A phenylalanine juts from a loop on a YacL family protein from Vibrio, and the nanobody in this story began with two of its framework side chains resting against it. Every structure and outcome here came from computation, and nothing was measured in an assay.

The target: MEYEFTRNIFLGEYYVRCEMGYEVVARWLQEEIATSSDKIEQINEIISQSKSNPTKTFQYLGQEISVVFEDGEVLIRENCTGQPLELEEDFSIYESESESSCGLVDFESFLASWSEFIR

The starting nanobody: QVQLVESGGGLVQPGGSLRLSCAASGSIFSFLDLGWYRQAPGKQRELVAHILATGRIYYADSVKGRFTISRDNAKNTVYLQMNSLKPEDTAVYYCNEGSDRYSSSTGERTNGLDSWGQGTQVTVSS

The two are predicted to dock like this:
């Protein structure tokens, strides 16, 4: 997964871009985490626990986008905010269009790079 | 690496108009926050206008209502339309990105304000 971070020098605004297929990962980092040191610290703790217990499932629940850690993989997906129009029978179609996965090592590097960029 | 080239400056009378162009090379143009800056003799370089990759636009108070920044992603070009020009608009105008960036593919962090082109001279005099 390739990515770019941008900080507008005059506005102090941050932007995250990820390669095609990883747009939800970029949105998650930019919108759910932003520059919050507390949230970054919580996620780093989850990463540490996931490394120590690779068969256990860990989650970081966001307002619109959540992250699931299991088996050395990280799944980033939109929450089902359109539940009333979900039609219940085809809910999985919306999930597959609004999710991405990557390796735990790559995700850790992504978050570490962000942590360094915003410091 | 993005290369930015300014053009379109010249000599005009007060009340006149000019259109500046900033041509960019490279595949990441649509991801750049780009701006116009100017430096008059004996003054510090100042931001005139910028247009973010998102399309958001900001103007310095001294140019609001007279200058218009726009972006054409098909031509990799940012424009500054300058109307109702005044002698105090006389300056060298520069195009540059106003952002600090990190790329995972290169592992490099760059600041757009660390390097500047030659600029384009705008002179407003009667």
């Amino acid at each position: 997964m390739e990515y770019e971070f941008t900080r507008n020098i005059f506005l102090g605004e941050y932007y995250v871009r990820c390669e095609m297929g990883y747009e939800v990962v970029a949105r998650w980092l930019q919108e759910e985490i932003a520059t919050s040191s507390d949230k970054i610290e919580q996620i780093n703790e989850i990463i540490s626990q996931s490394k120590s217990n690779p068969t256990k499932t860990f989650q970081y629940l966001g307002q619109e986008i959540s992250v699931v850690f299991e088996d050395g993989e990280v799944l980033i997906r939109e929450n089902c905010t359109g539940q009333p129009l979900e039609l219940e029978e085809d809910f999985s179609i919306y999930e597959s269009e609004s999710e991405s996965s990557c390796g735990l090592v790559d995700f850790e590097s992504f978050l570490a790079s962000w942590s360094e960029f915003i410091r | 690496q993005v290369q930015l080239v300014e053009s379109g400056g010249g000599l005009v009378q007060p009340g006149g108009s000019l259109r500046l162009s900033c041509a960019a090379s490279g595949s990441i143009f649509s991801f750049l926050d780009l701006g116009w800056y100017r430096q008059a003799p004996g003054k510090q370089r100042e931001l005139v206008a910028h247009i973010l990759a998102t399309g958001r636009i900001y103007y310095a108070d001294s140019v609001k209502g007279r200058f218009t920044i726009s972006r054409d992603n098909a031509k990799n070009t940012v424009y500054l339309q300058m109307n109702s020009l005044k002698p105090e608009d006389t300056a060298v105008y520069y195009c540059n990105e106003g952002s600090d960036r990190y790329s995972s593919s290169t592992g490099e962090r760059t600041n757009g304000l660390d390097s500047w082109g030659q600029g384009t001279q705008v002179t407003v005099s009667s």

Residues are numbered sequentially along each chain, with no antibody numbering scheme. That phenylalanine was the target's Phe10, met by the binder's Tyr37 and Leu47. The binder's CDR3 ran along the target from Tyr3 to Ile9, pairing backbone with backbone and reaching over to Phe117 on a helix. CDR2 covered the target's Leu11, Glu13 and Tyr15.

The first design mutated Ser99 to Thr and Tyr102 to Arg, both in CDR3. Basically, the pair pushed predicted binding downward. Tyr102 had nestled among the target's Tyr3, Phe5, Ser113 and Phe117. Arginine kept the backbone hydrogen bond and added a salt bridge to the target's Glu116, but lay against only Phe117 of the three rings. Lost aromatic packing may have hurt, though Thr99, which only grazed the target, could share the blame.

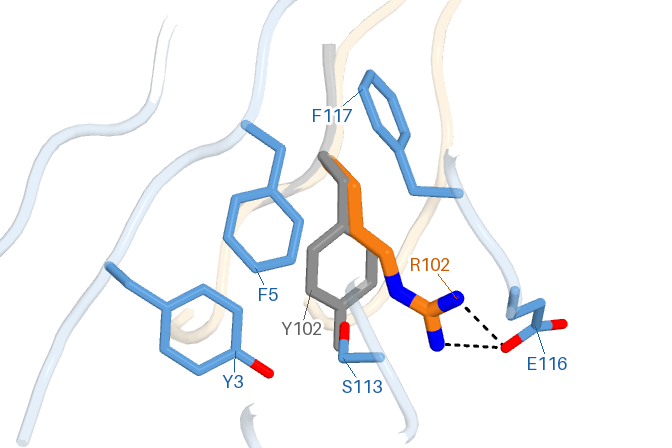
Tyr102 to Arg near the target's Tyr3, Phe5, Ser113, Glu116 and Phe117, with the old side chain gray, the new one orange and target residues blue. These views use one predicted model apiece and draw its polar contacts as dashes; only those that persist from model to model count as bonds in the text.

Next came the binder carrying Phe31 to Ser in CDR1, which matched the starting design in predicted binding. The ring had leaned on the target's Arg17, and serine hydrogen-bonded to it instead, apparently an even trade.

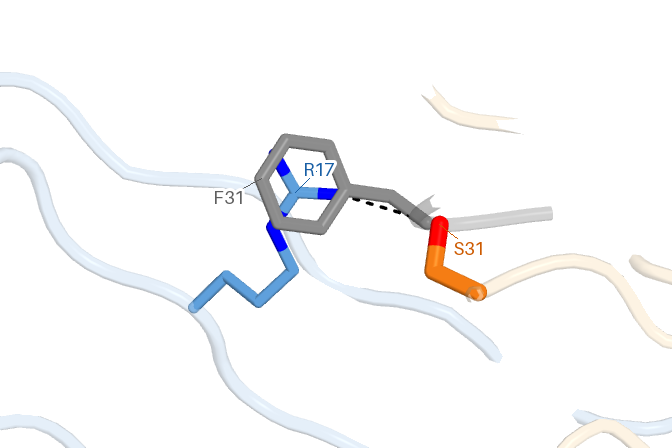
Phe31 to Ser beside the target's Arg17.

Leu113 to Val, in CDR3: a probable wash. Leucine had rested on the target's Ile9, which the shorter valine hardly reached, so that contact seemed to count for little.

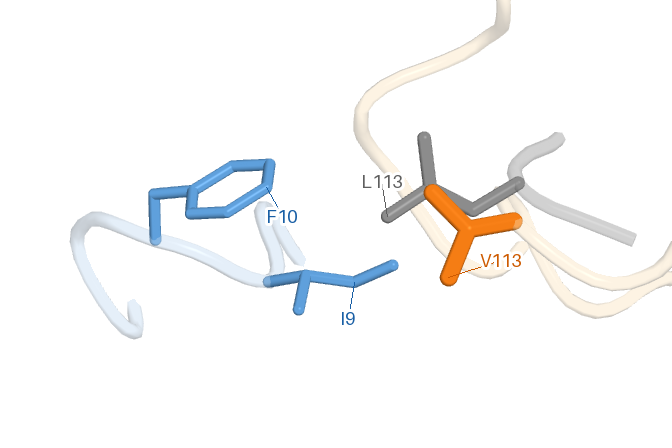
Leu113 to Val near the target's Ile9 and Phe10.

Mutating Leu52 to Thr in CDR2 along with Tyr102 to Phe left predicted binding about where it was. Threonine loosened the contact with the target's Leu11, while phenylalanine kept all of the tyrosine's partners. The hydroxyl at 102 therefore looked dispensable, at least in this pairing.

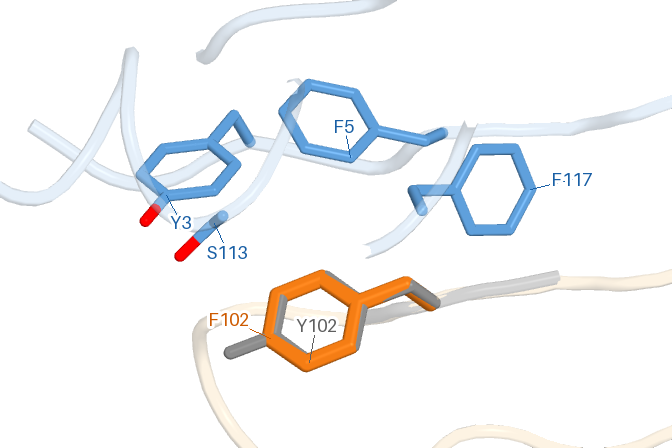
Tyr102 to Phe among the target's Tyr3, Phe5, Ser113 and Phe117.

With Leu113 to Tyr, the binder drew level with the starting design in modelled binding. Tyrosine lay against the target's Ile9 much as leucine had, suggesting a position relaxed about size.

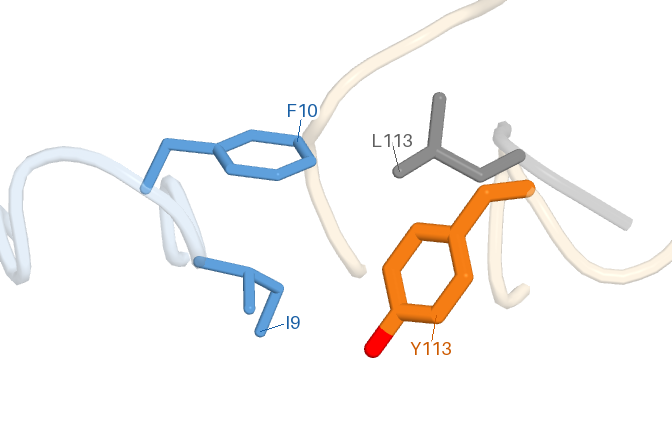
Leu113 to Tyr near the target's Ile9 and Phe10.

Gly98 to Asp, in CDR3: likely no real change in the prediction. Aspartate kept glycine's backbone hydrogen bond to the target's Ile9 and added hydrogen bonds to Asn8 and packing on Phe10. The cost of stripping water from a charged group may have cancelled those gains.

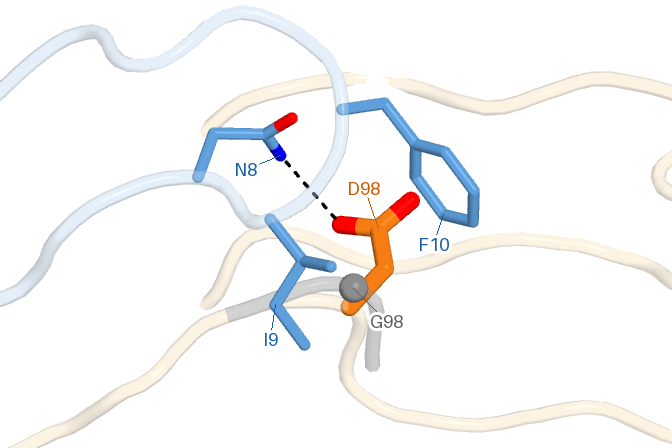
Gly98 to Asp beside the target's Asn8, Ile9 and Phe10.

Arg109 to Asn, in CDR3, pushed predicted binding upward and gave a new best design. Arginine had packed on the target's Phe117 and hydrogen-bonded to its backbone, but it also sat near the target's Arg7, another positive charge. Asparagine merely brushed Phe117. Relief from repulsion may have outweighed the lost contacts in this setting.

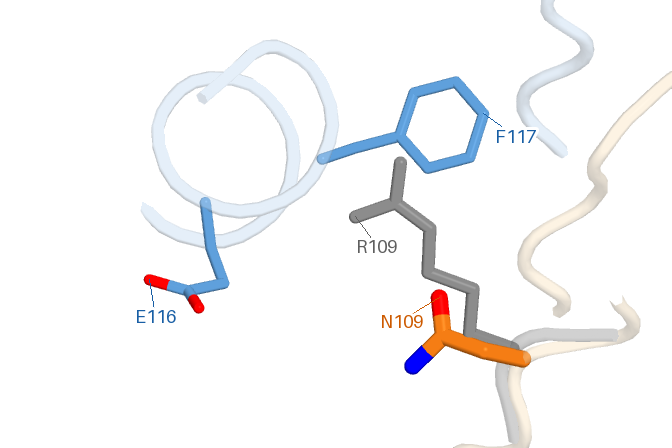
Arg109 to Asn near the target's Glu116 and Phe117.

Built on that Asn109 design, a binder carrying Ser99 to Ala fell behind it in predicted binding. Both side chains only skimmed the target from Thr6 to Ile9, so the contacts offered no explanation. Perhaps serine's hydroxyl helped shape CDR3.

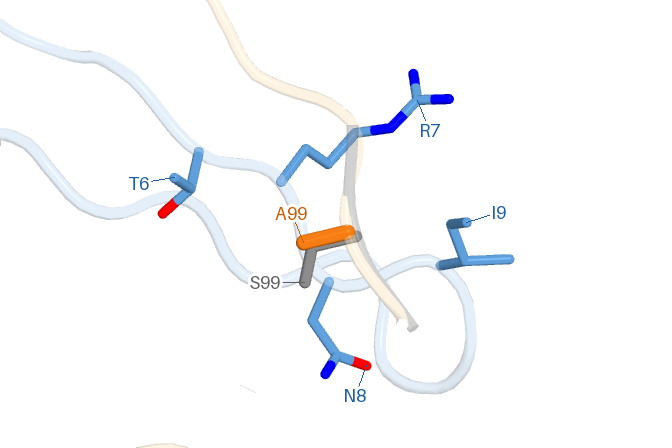
Ser99 to Ala alongside the target's Thr6, Arg7, Asn8 and Ile9.

Tyr102 to Glu: a probable impairment. Glutamate held the backbone bond to the target's Phe5 and still touched Phe5 and Phe117, but it lost Tyr3. A charged group was presumably a poor substitute for a ring in such aromatic surroundings.

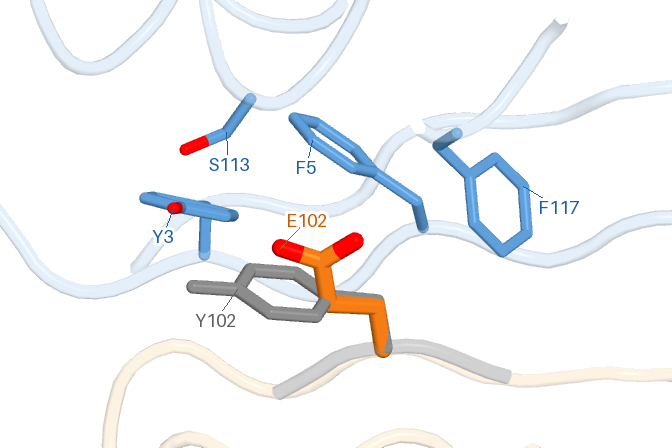
Tyr102 to Glu among the target's Tyr3, Phe5, Ser113 and Phe117.

Ser99 to His sent predicted binding downward. Histidine settled against the target's Thr6, which serine had only grazed, yet the firmer contact did not pay. This too hinted that serine mattered for the loop's own shape.

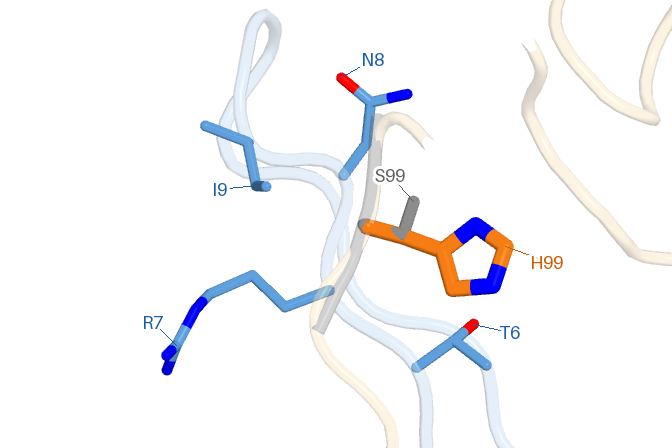
Ser99 to His alongside the target's Thr6, Arg7, Asn8 and Ile9.

The binder carrying Asp100 to Tyr and Ser104 to Val, both in CDR3, fell far short of the best design so far in computed binding. Asp100 had formed a backbone bond and a salt bridge with the target's Arg7, and Ser104 had hydrogen-bonded to the target's Glu2 and Tyr3. The mutant docked differently, against the target's stretch from Lys56 to Leu61. Removing two polar anchors may have unseated it, though their separate roles could not be told apart.

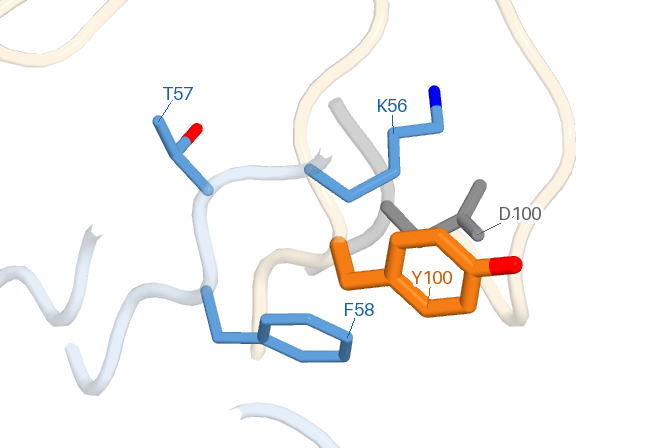
Asp100 to Tyr by the target's Lys56, Thr57 and Phe58, with the old binder laid onto the new pose.

Asp100 to His on its own: a probable setback. Histidine preserved the backbone bond and lay against the target's Arg7, Ile9 and Phe117, but the salt bridge was gone. Extra packing apparently could not replace a negative charge beside Arg7.

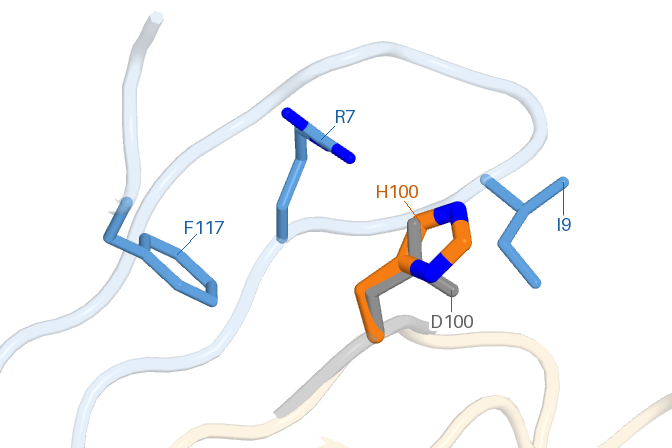
Asp100 to His beside the target's Arg7, Ile9 and Phe117.

Ser99 to Leu lowered predicted binding. Leucine pressed on the target's Asn8, and the binder's Asp33 lost its hydrogen bond to that residue, while CDR2 shed contacts with the target's Leu11 and Tyr15. Crowding was plausible, but since the smaller alanine had also lost ground, size could not be the whole story.

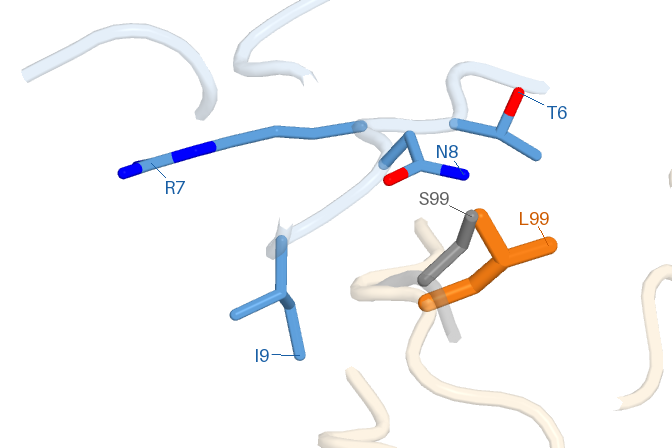
Ser99 to Leu alongside the target's Thr6, Arg7, Asn8 and Ile9.

With Leu52 to Arg, the binder badly underperformed the best design so far in predicted binding. Arginine left the target's Leu11 for Asn8 and a salt bridge with Glu13. Threonine had been tolerated here in a double mutant with little Leu11 contact, so the likelier trouble was a long, charged side chain near the binder's Arg56, already Glu13's partner.

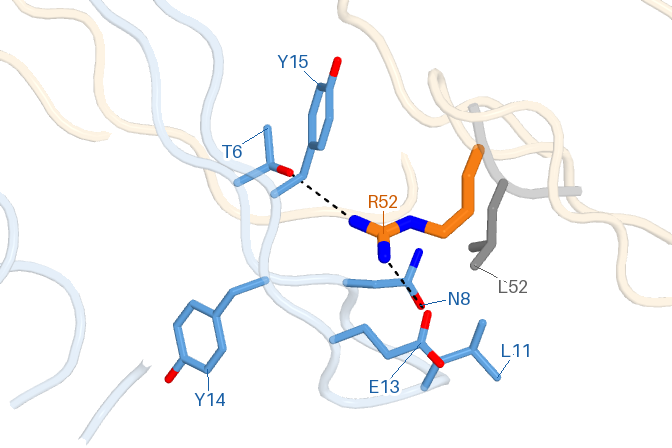
Leu52 to Arg near the target's Thr6, Asn8, Leu11, Glu13, Tyr14 and Tyr15.

Gly98 to Val: a probable improvement, and it was carried forward alongside Asn109. Valine retained the backbone bond to the target's Ile9 and added packing on Phe10, although the binder's Asp33 lost its bond to the target's Asn8. Aspartate had reached Phe10 too, but valine presumably covered the ring without the cost of burying a charge. Its branched side chain also suits an extended backbone.

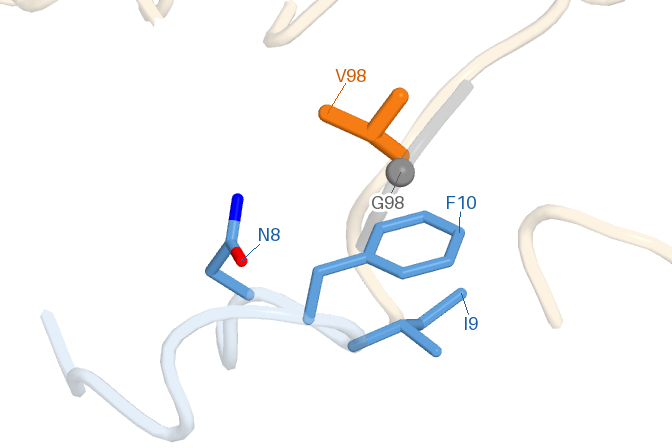
Gly98 to Val beside the target's Asn8, Ile9 and Phe10.

Basically, Asp100 to Glu moved predicted binding nowhere. Glutamate kept both the backbone bond and the salt bridge to the target's Arg7, suggesting that charge mattered more than exact length.

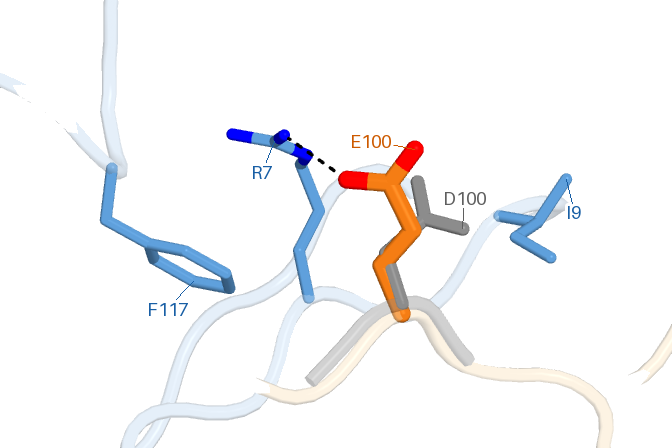
Asp100 to Glu beside the target's Arg7, Ile9 and Phe117.

A binder carrying Asp100 to Phe and Ser103 to Leu trailed the best design so far in modelled binding. Leucine rested on the target's Glu4 as serine had, while phenylalanine swapped the salt bridge for packing on the target's Arg7 and Ile9. That echoed the histidine result, though Leu103 may have contributed.

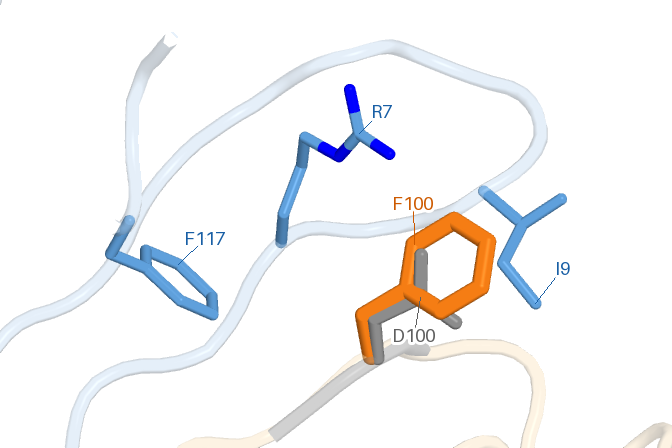
Asp100 to Phe beside the target's Arg7, Ile9 and Phe117.

Ile57 to Thr in CDR2, together with Asn109 to Arg: a probable improvement, and both were kept. Neither residue at 57 held a steady contact with the target, though the binder's neighboring Tyr58 gained one with the target's Leu11. The restored arginine recovered its packing and hydrogen bond on the target's Phe117, along with its awkward closeness to Arg7. Removing it had helped earlier, so its value may depend on its surroundings, or Thr57 may have supplied the gain.

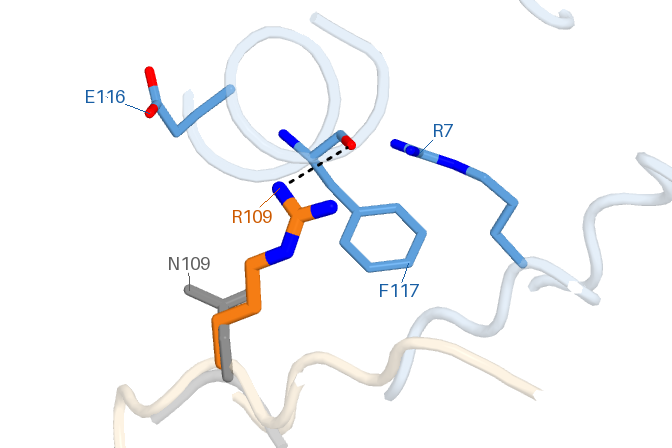
Asn109 to Arg near the target's Arg7, Glu116 and Phe117.

That design was the best overall. It differed from the start only by Ile57 to Thr and Gly98 to Val, yet its predicted binding was far better and its interface was modelled with confidence.

The final nanobody: QVQLVESGGGLVQPGGSLRLSCAASGSIFSFLDLGWYRQAPGKQRELVAHILATGRTYYADSVKGRFTISRDNAKNTVYLQMNSLKPEDTAVYYCNEVSDRYSSSTGERTNGLDSWGQGTQVTVSS

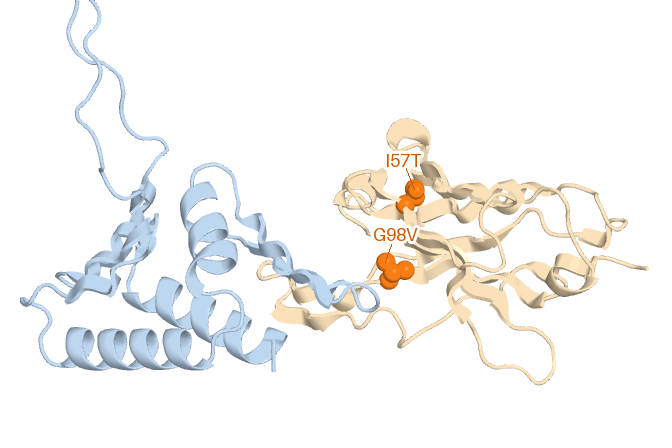
The final complex, with the target pale blue, the binder pale orange and the side chains that differ from the start as orange spheres.

For this target, the predictions favor a CDR3 whose backbone pairs with the target's Tyr3, Phe5, Arg7 and Ile9 through binder positions 104, 102, 100 and 98. They favor valine at 98, joining the framework's Tyr37 and Leu47 on the target's Phe10, and an aromatic ring at 102 among the target's Tyr3, Phe5 and Phe117. Position 100 does best with an acid near the target's Arg7, although the salt bridge was not evident in the final model. Serine is preferred at 99 and worth keeping at 104. In CDR2, the binder's Arg56 and Tyr58 meet the target's Glu13 and Leu11.

Binder positions 31 and 113 look forgiving, while the merits of Thr57 and Arg109 remain entangled. The predictions argue against a charge at 102, arginine at 52, rings at 100 and replacing Ser99, even when the change brings new contacts.